Scientist: The target is a sequence from a two-domain glycosyltransferase of Gammaproteobacteria: MSNRLSVVMIAKNAADLLPDCLGSVSWADEIIVLDSGSTDNTVELARGLGAQVYTHTDWRGYGIQRQRAQDYATGDWVFDDRYR

The starting antibody Fv is: VH: QVQLVQSGAEVKKPGASVKVSCKASGYTFTSHLMHWVRQAPGQGLEWMGTIVTSTGLTNYAQKFQGRVSMTRDTSTSTVYMELSSLRYEDTAVYYCARDMDYDRSGPDSYYYEALDYWGQGTLVTVSS VL: QSVLTQPASVSGSPGQSITISCTGTSSDVLKNKPVSWYQQHPGKAPKLMIYENSKRPSGVSSRFSGSKSGNTASLTISGLQAEDEADYYCFSLVGFKTYVFGGGTKLTVL

Modelled complex:
Amino acid sequence: MSNRLSVVMIAKNAADLLPDCLGSVSWADEIIVLDSGSTDNTVELARGLGAQVYTHTDWRGYGIQRQRAQDYATGDWVFDDRYR
Amino acid sequence: QVQLVQSGAEVKKPGASVKVSCKASGYTFTSHLMHWVRQAPGQGLEWMGTIVTSTGLTNYAQKFQGRVSMTRDTSTSTVYMELSSLRYEDTAVYYCARDMDYDRSGPDSYYYEALDYWGQGTLVTVSS
Amino acid sequence: QSVLTQPASVSGSPGQSITISCTGTSSDVLKNKPVSWYQQHPGKAPKLMIYENSKRPSGVSSRFSGSKSGNTASLTISGLQAEDEADYYCFSLVGFKTYVFGGGTKLTVL
Repeated sequence: MSNRLSVVMIAKNAADLLPDCLGSVSWADEIIVLDSGSTDNTVELARGLGAQVYTHTDWRGYGIQRQRAQDYATGDWVFDDRYR
Repeated sequence: QVQLVQSGAEVKKPGASVKVSCKASGYTFTSHLMHWVRQAPGQGLEWMGTIVTSTGLTNYAQKFQGRVSMTRDTSTSTVYMELSSLRYEDTAVYYCARDMDYDRSGPDSYYYEALDYWGQGTLVTVSS
Repeated sequence: QSVLTQPASVSGSPGQSITISCTGTSSDVLKNKPVSWYQQHPGKAPKLMIYENSKRPSGVSSRFSGSKSGNTASLTISGLQAEDEADYYCFSLVGFKTYVFGGGTKLTVL
């Protein structure tokens, strides 16, 4: 309970990288993917690989998107994966 | 109209494998994930895994990892579930179920883990 | 054992309202996790009744409603009818790769 780890990440058009990205953090108790308006398979892949996905297309800068993603996290520790 | 039609009932011996098919029609096959769910007699629903129909990538429940294989054939709009090393406890009805692809038209949206259409079920009986 | 706890059974009389709960076994299990609900009559495939905590698919009676508060999702059936007698399951993605059904609730209409 007190050791649950959340990974949050922001993604747009990241279908080619997403399997490897999710694989590298597969130890997390939850993975939140905030989609910034992908037009490729990003959302389907993220959902199919077991991540929880939200879409916010109203981009107001990296900091706001990061905060949106973090607000969905429920873990005791939150890791922000900025890779994409 | 959306239909998911599964292959017929099977009787297998312990240690054998079974492959159940699920043919989809009435929608764009590659636009929806497909799940497999089973139900042992008198028991509840148990999620087994999900396949991304466009790519073939899979996510299996830990309990079945190593014994289950999910595949699809986009040319026939068919998904398959193969369960190996069958035990008596694998006696169940096996369902395919379509993941709901929800509207992306709004500026803020999220995708639900909802199974909007189900196959009729395939009874697999494991007995000596 | 499921990390989503439902009562094993509930009962009600025709015309009454009943509520079926689905609670995470720890306080964060369902927090920010959408929940769907399924009705299953004996010998039949499950039917989606509620998705996104509270939305009804086309063709589902307005007697069925859903809500969620933190770690507990609820399915409420108003105007209870004999045909509502069935098993009911909640479902959610509760963690990475972790799709889970609740244990199920048998509704009896007396």

Where does it sit?

Colleague: On the target's helix around Arg47 and Gly48, the following loop, and the strand from Gln52 to His56. The heavy chain covers the helix, while the light chain reaches Gly50, Gln52 and the loop around Asp29. All structures and binding changes here are computed predictions, unconfirmed by measurement. Antibody residues carry H: or L:, target residues have no prefix, and numbering is sequential along each chain.

Scientist: What happens with H:Y110T + L:F96L?

Colleague: H:Tyr110 in CDR-H3 grazes Val53 and Tyr54. L:Phe96 in CDR-L3 nestles among Ser26, Ile31, Gly50 and Ala51, with a backbone hydrogen bond to Asp29. The mutant is a far poorer predicted binder than the start. It has no reliable pose, and losing either aromatic ring could be responsible.

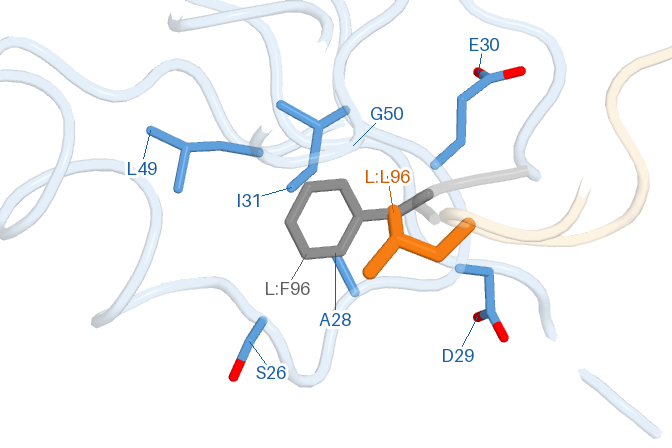
L:F96L near Ser26, Asp29, Ile31 and Gly50, with the old side chain gray, the new one orange and target residues blue. Dashes in these pictures mark polar contacts in a single prediction; only those that persist from model to model count as bonds in the text.

Scientist: And L:F96H alone, at that same patch?

Colleague: Predicted affinity decreases sharply, and no dependable placement emerges. Histidine keeps a ring but is smaller and more polar, which suggests that the surface around Ile31 needs phenylalanine's hydrophobic bulk.

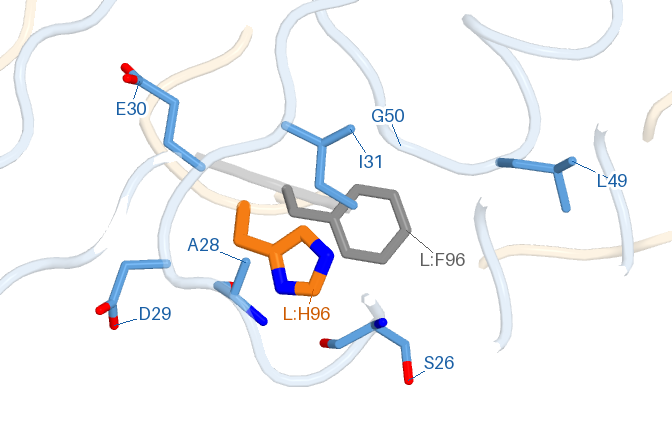
L:F96H beside the target's Ser26, Asp29, Ile31 and Gly50.

Scientist: What about L:S26T + L:L93M?

Colleague: L:Ser26 in CDR-L1 just brushes Met1, while L:Leu93 in CDR-L3 rests against Gly50 and Gln52. This is a large predicted loss, with the new contacts uncertain. The more engaged leucine is the likelier source, though the pair cannot establish that.

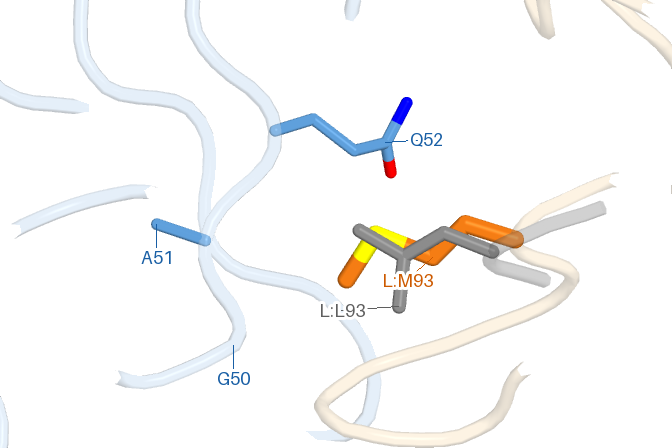
L:L93M with the target's Gly50, Ala51 and Gln52.

Scientist: How does H:R104N + L:L93I fare?

Colleague: H:Arg104 in CDR-H3 has only a glancing contact with Glu44, and the leucine again lies on Gly50 and Gln52. The mutant comes out behind in the prediction and cannot be placed reliably. Isoleucine branches closer to the backbone and may fit less well, but the arginine substitution could contribute.

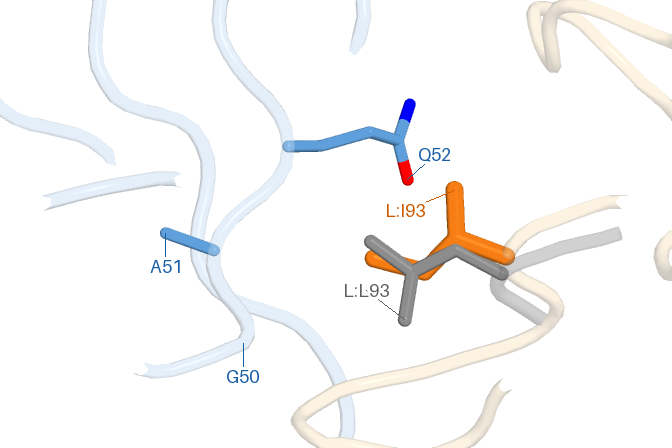
L:L93I next to Gly50, Ala51 and Gln52 of the target.

Scientist: And L:L93V + L:K97R?

Colleague: Alongside that leucine, this changes L:Lys97 in CDR-L3, whose backbone hydrogen-bonds to that of Gly50. Predicted affinity is much lower, again without a trustworthy pose. Valine may be too short to replace leucine. Position L:93 is the common thread in these losses, although it has never changed alone.

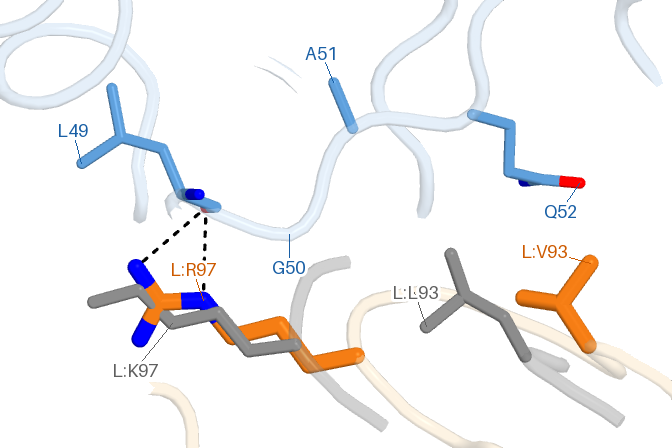
L:L93V + L:K97R along the target stretch from Leu49 to Gln52.

Scientist: What does H:T30K + H:R104H do?

Colleague: H:Thr30 in CDR-H1 and H:Arg104 both skim Glu44. Predicted affinity is essentially unchanged, so the start remains the incumbent. H:Lys30 still only skims Glu44, H:His104 makes no lasting contact, and H:Glu113 gains a salt bridge to Arg47. Both substituted positions seem peripheral.

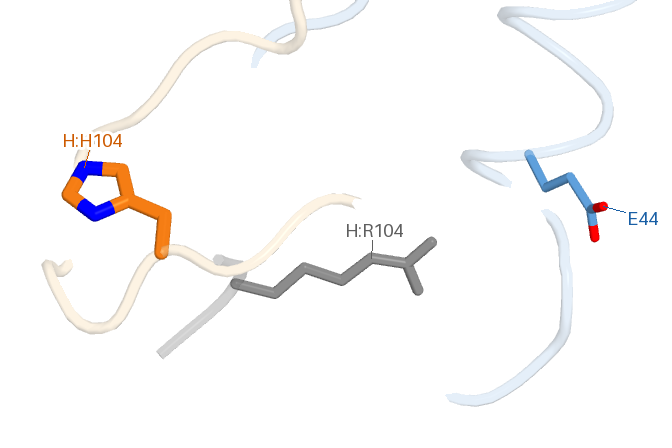
H:R104H with the target's Glu44.

Scientist: What about H:Y111H?

Colleague: H:Tyr111 in CDR-H3 hardly reaches Val53. This mutant is a better predicted binder and becomes the incumbent. H:His111 lies against Val43, Arg47, Val53, Tyr54 and Thr55, pairs its backbone with Val53, and hydrogen-bonds to Thr55. The H:Glu113 bridge to Arg47 appears here too. The smaller ring probably fits between helix and strand, letting the backbones meet.

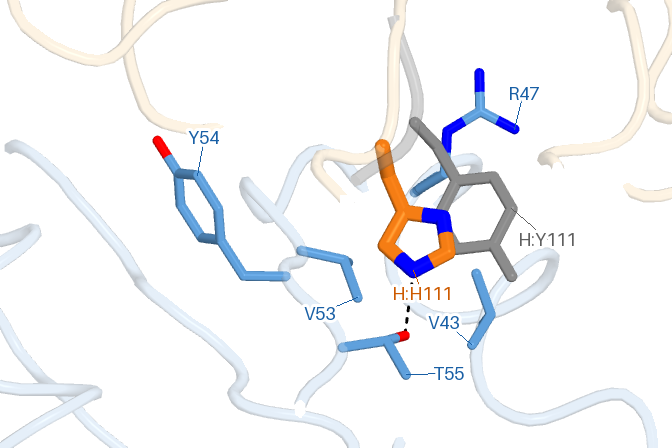
H:Y111H among the target's Val43, Arg47, Val53, Tyr54 and Thr55.

Scientist: On that background, what of H:S109I + L:L93F?

Colleague: H:Ser109 in CDR-H3 shares a backbone hydrogen bond with Thr55, and L:Leu93 covers Gly50 and Gln52. The result is a predicted loss. H:Ile109 leans on His56 without the Thr55 bond, and L:Phe93 meets Ala51 and Gln52. Some contacts form elsewhere, but heavy-chain contacts with Pro19, Leu45 and Gly48 are lost. Either bulkier residue might be shifting the antibody.

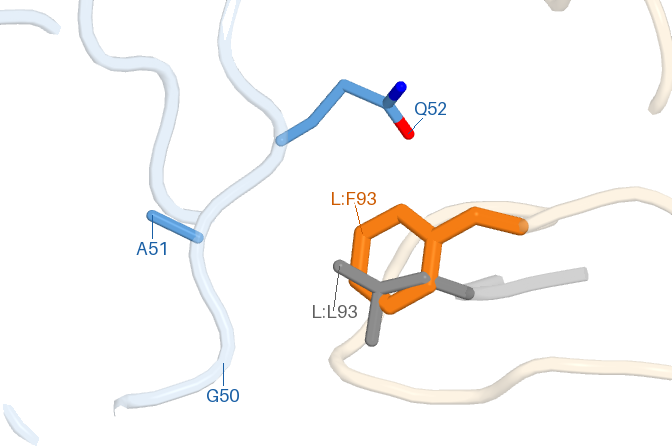
L:L93F beside the target's Gly50, Ala51 and Gln52.

Scientist: And H:V52I + H:D108I?

Colleague: H:Val52 in CDR-H2 sits on Leu45 and Gly48, while H:Asp108 in CDR-H3 touches and hydrogen-bonds to His56. The pair comes out ahead in the prediction, and both are carried forward. H:Ile52 extends the helix contact to Glu44 and Leu49. H:Ile108 stays against His56 without the hydrogen bond, and L:Asn32 settles against Tyr72. Broader nonpolar coverage may explain the gain, but neither substitution can be credited alone.

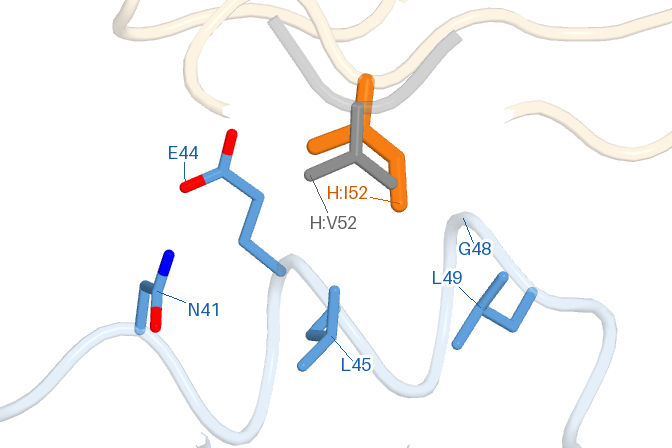
H:V52I with the target's Glu44, Leu45, Gly48 and Leu49.

Scientist: What happens with H:E113P?

Colleague: H:Glu113 in CDR-H3 makes that salt bridge to Arg47. Predicted affinity increases, giving a new incumbent. Proline only grazes Arg47, but its neighbors rearrange. H:His111 takes over a backbone hydrogen bond to Arg47 from H:Tyr112, which now touches and hydrogen-bonds to Gln52. Some light-chain packing at Gly50 and Tyr72 drops away. Proline may hold the loop in a shape worth more than the bridge.

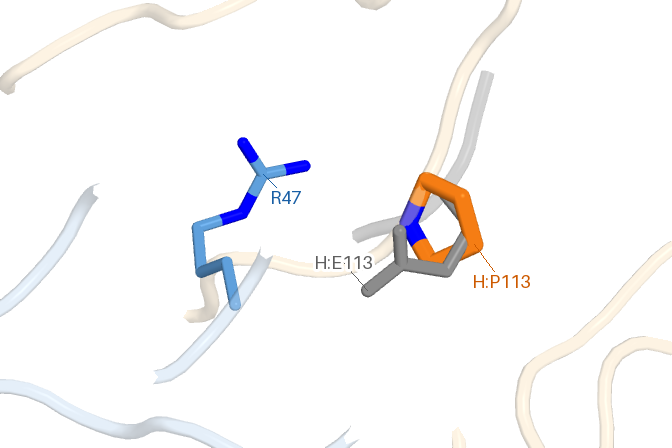
H:E113P next to the target's Arg47.

Scientist: How about L:Y99I?

Colleague: L:Tyr99 in CDR-L3 hydrogen-bonds to the Arg47 backbone and rests on Gly50. The mutant comes out about level in the prediction, so tyrosine stays. Isoleucine has no persistent target contact, and L:Lys33 loses a hydrogen bond to Thr74. The contacts do not explain why this costs so little.

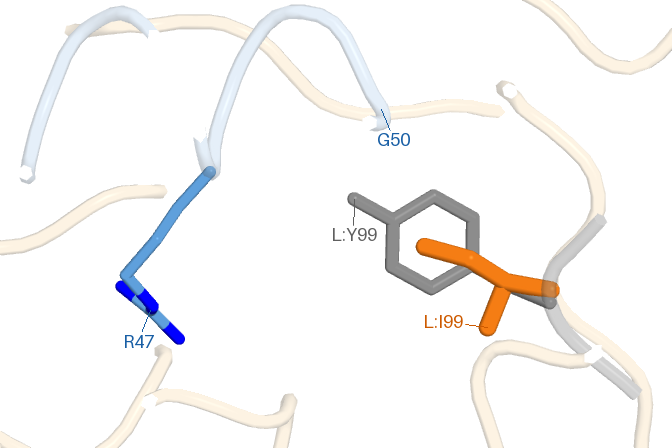
L:Y99I with the target's Arg47 and Gly50.

Scientist: And L:G95T + L:K97Y?

Colleague: L:Gly95 in CDR-L3 lightly contacts Asp29, Glu30, Gly50 and Gln52, and L:Lys97 makes its backbone bond to Gly50. Predicted affinity is far lower than the incumbent's, and no convincing pose results. Threonine might crowd the interface or distort a turn that needs glycine, though the bulky tyrosine could also be responsible.

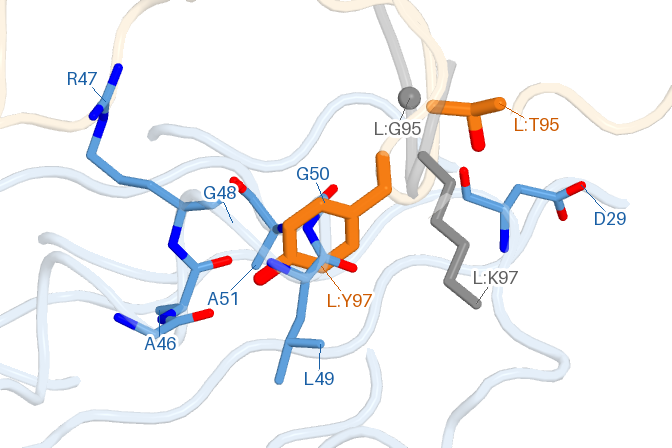
L:G95T + L:K97Y overlaid on the earlier design's pose, near Asp29 and Leu45 through Ala51.

Scientist: What does H:Y112F + L:K97R give?

Colleague: H:Tyr112 in CDR-H3 lies against Gln52 and Tyr54 and hydrogen-bonds to both, while L:Lys97 still bonds to Gly50. It is a predicted gain, and this mutant becomes the incumbent. H:Phe112 keeps the packing without those hydrogen bonds, and L:Arg97 keeps the backbone bond. In CDR-L1, L:Lys33 no longer sits near the like-charged Arg4, L:Asn32 trades its Tyr72 hydrogen bond for packing, and L:Lys31 leaves Thr74.

The hydroxyl seems dispensable, and reduced repulsion may help, but the substitutions are not separated. Arginine being tolerated here also points toward valine as the problem in L:L93V + L:K97R.

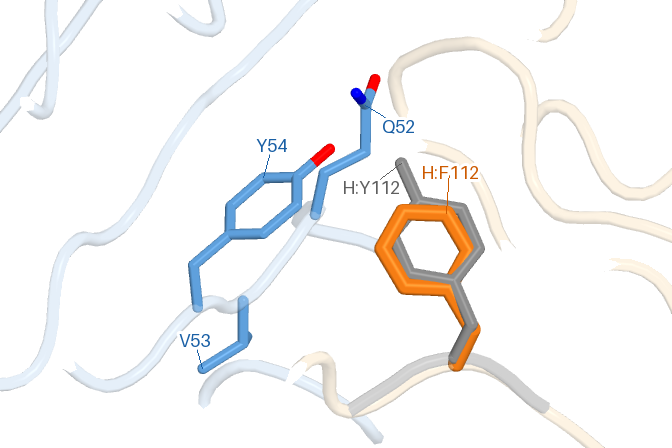
H:Y112F beside the target's Gln52, Val53 and Tyr54.

Scientist: What about H:D99V?

Colleague: H:Asp99 in CDR-H3 forms a salt bridge with Arg47. The mutant is a poorer predicted binder. Valine scarcely reaches the arginine, whose backbone partner switches from H:His111 to H:Met100 and H:Phe112, and H:Phe112 loses Gln52. Those neutral bonds apparently cannot replace a complementary charge.

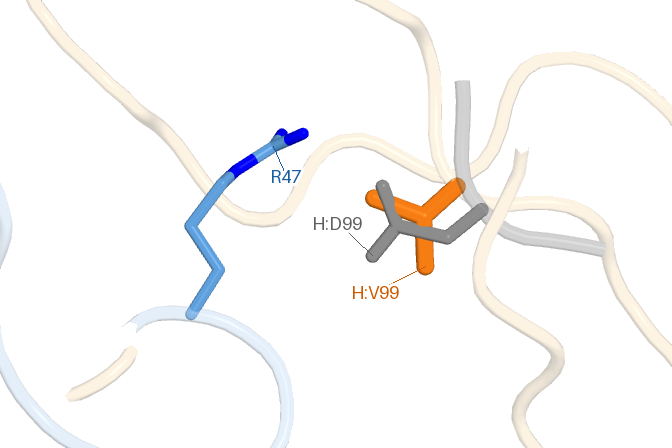
H:D99V with the target's Arg47.

Scientist: And H:I52E?

Colleague: H:Ile52 spans Glu44, Leu45, Gly48 and Leu49. This mutant comes out far behind in the prediction, with no reliable placement. Glutamate would probably bury a charge against the leucines while being repelled by Glu44.

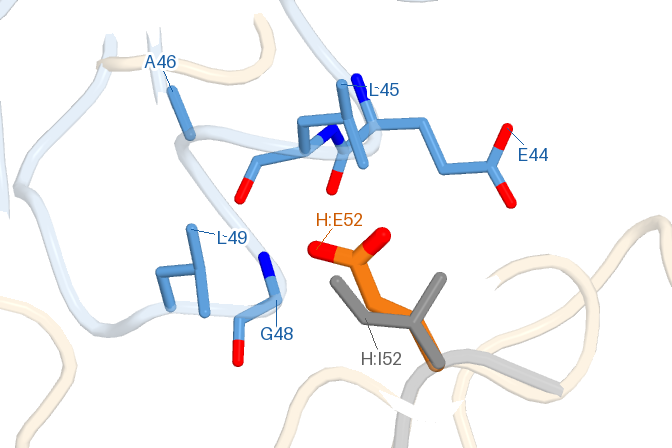
H:I52E overlaid on the earlier design's pose, with Glu44, Leu45, Gly48 and Leu49.

Scientist: Which design is best overall?

Colleague: The one carrying H:V52I + H:D108I + H:Y111H + H:Y112F + H:E113P + L:K97R. It is a far better predicted binder than the start, with a confidently modelled interface.

Its sequence is: VH: QVQLVQSGAEVKKPGASVKVSCKASGYTFTSHLMHWVRQAPGQGLEWMGTIITSTGLTNYAQKFQGRVSMTRDTSTSTVYMELSSLRYEDTAVYYCARDMDYDRSGPISYHFPALDYWGQGTLVTVSS VL: QSVLTQPASVSGSPGQSITISCTGTSSDVLKNKPVSWYQQHPGKAPKLMIYENSKRPSGVSSRFSGSKSGNTASLTISGLQAEDEADYYCFSLVGFRTYVFGGGTKLTVL

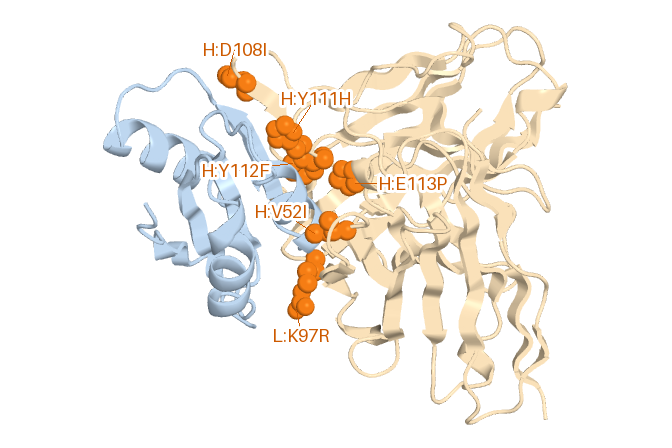
The whole final complex, with the target pale blue, the binder pale orange and side chains that differ from the start as orange spheres.

Scientist: So what does this target want from a binder?

Colleague: The predictions favor a CDR-H3 that runs along the target's strand, with backbone bonds from H:Pro107, H:Ser109 and H:His111 to Thr57, Thr55 and Val53. They prefer compact histidine at H:111 and proline at H:113, with an aromatic ring at H:112 over Gln52 and Tyr54. On the helix, they favor a hydrophobic side chain such as isoleucine at H:52 and a negative charge at H:99 facing Arg47. In CDR-L3, they favor phenylalanine at L:96 and, on evidence from paired substitutions only, leucine at L:93, glycine at L:95 and lysine or arginine at L:97.

They argue against an acid at H:52, removing the charge at H:99, a smaller polar ring at L:96, and reshaping the residues around Gly50 at L:93 and L:95. Not every polar contact needs preserving: those of H:Asp108, H:Tyr112 and H:Glu113 are all given up in mutants with higher predicted affinity.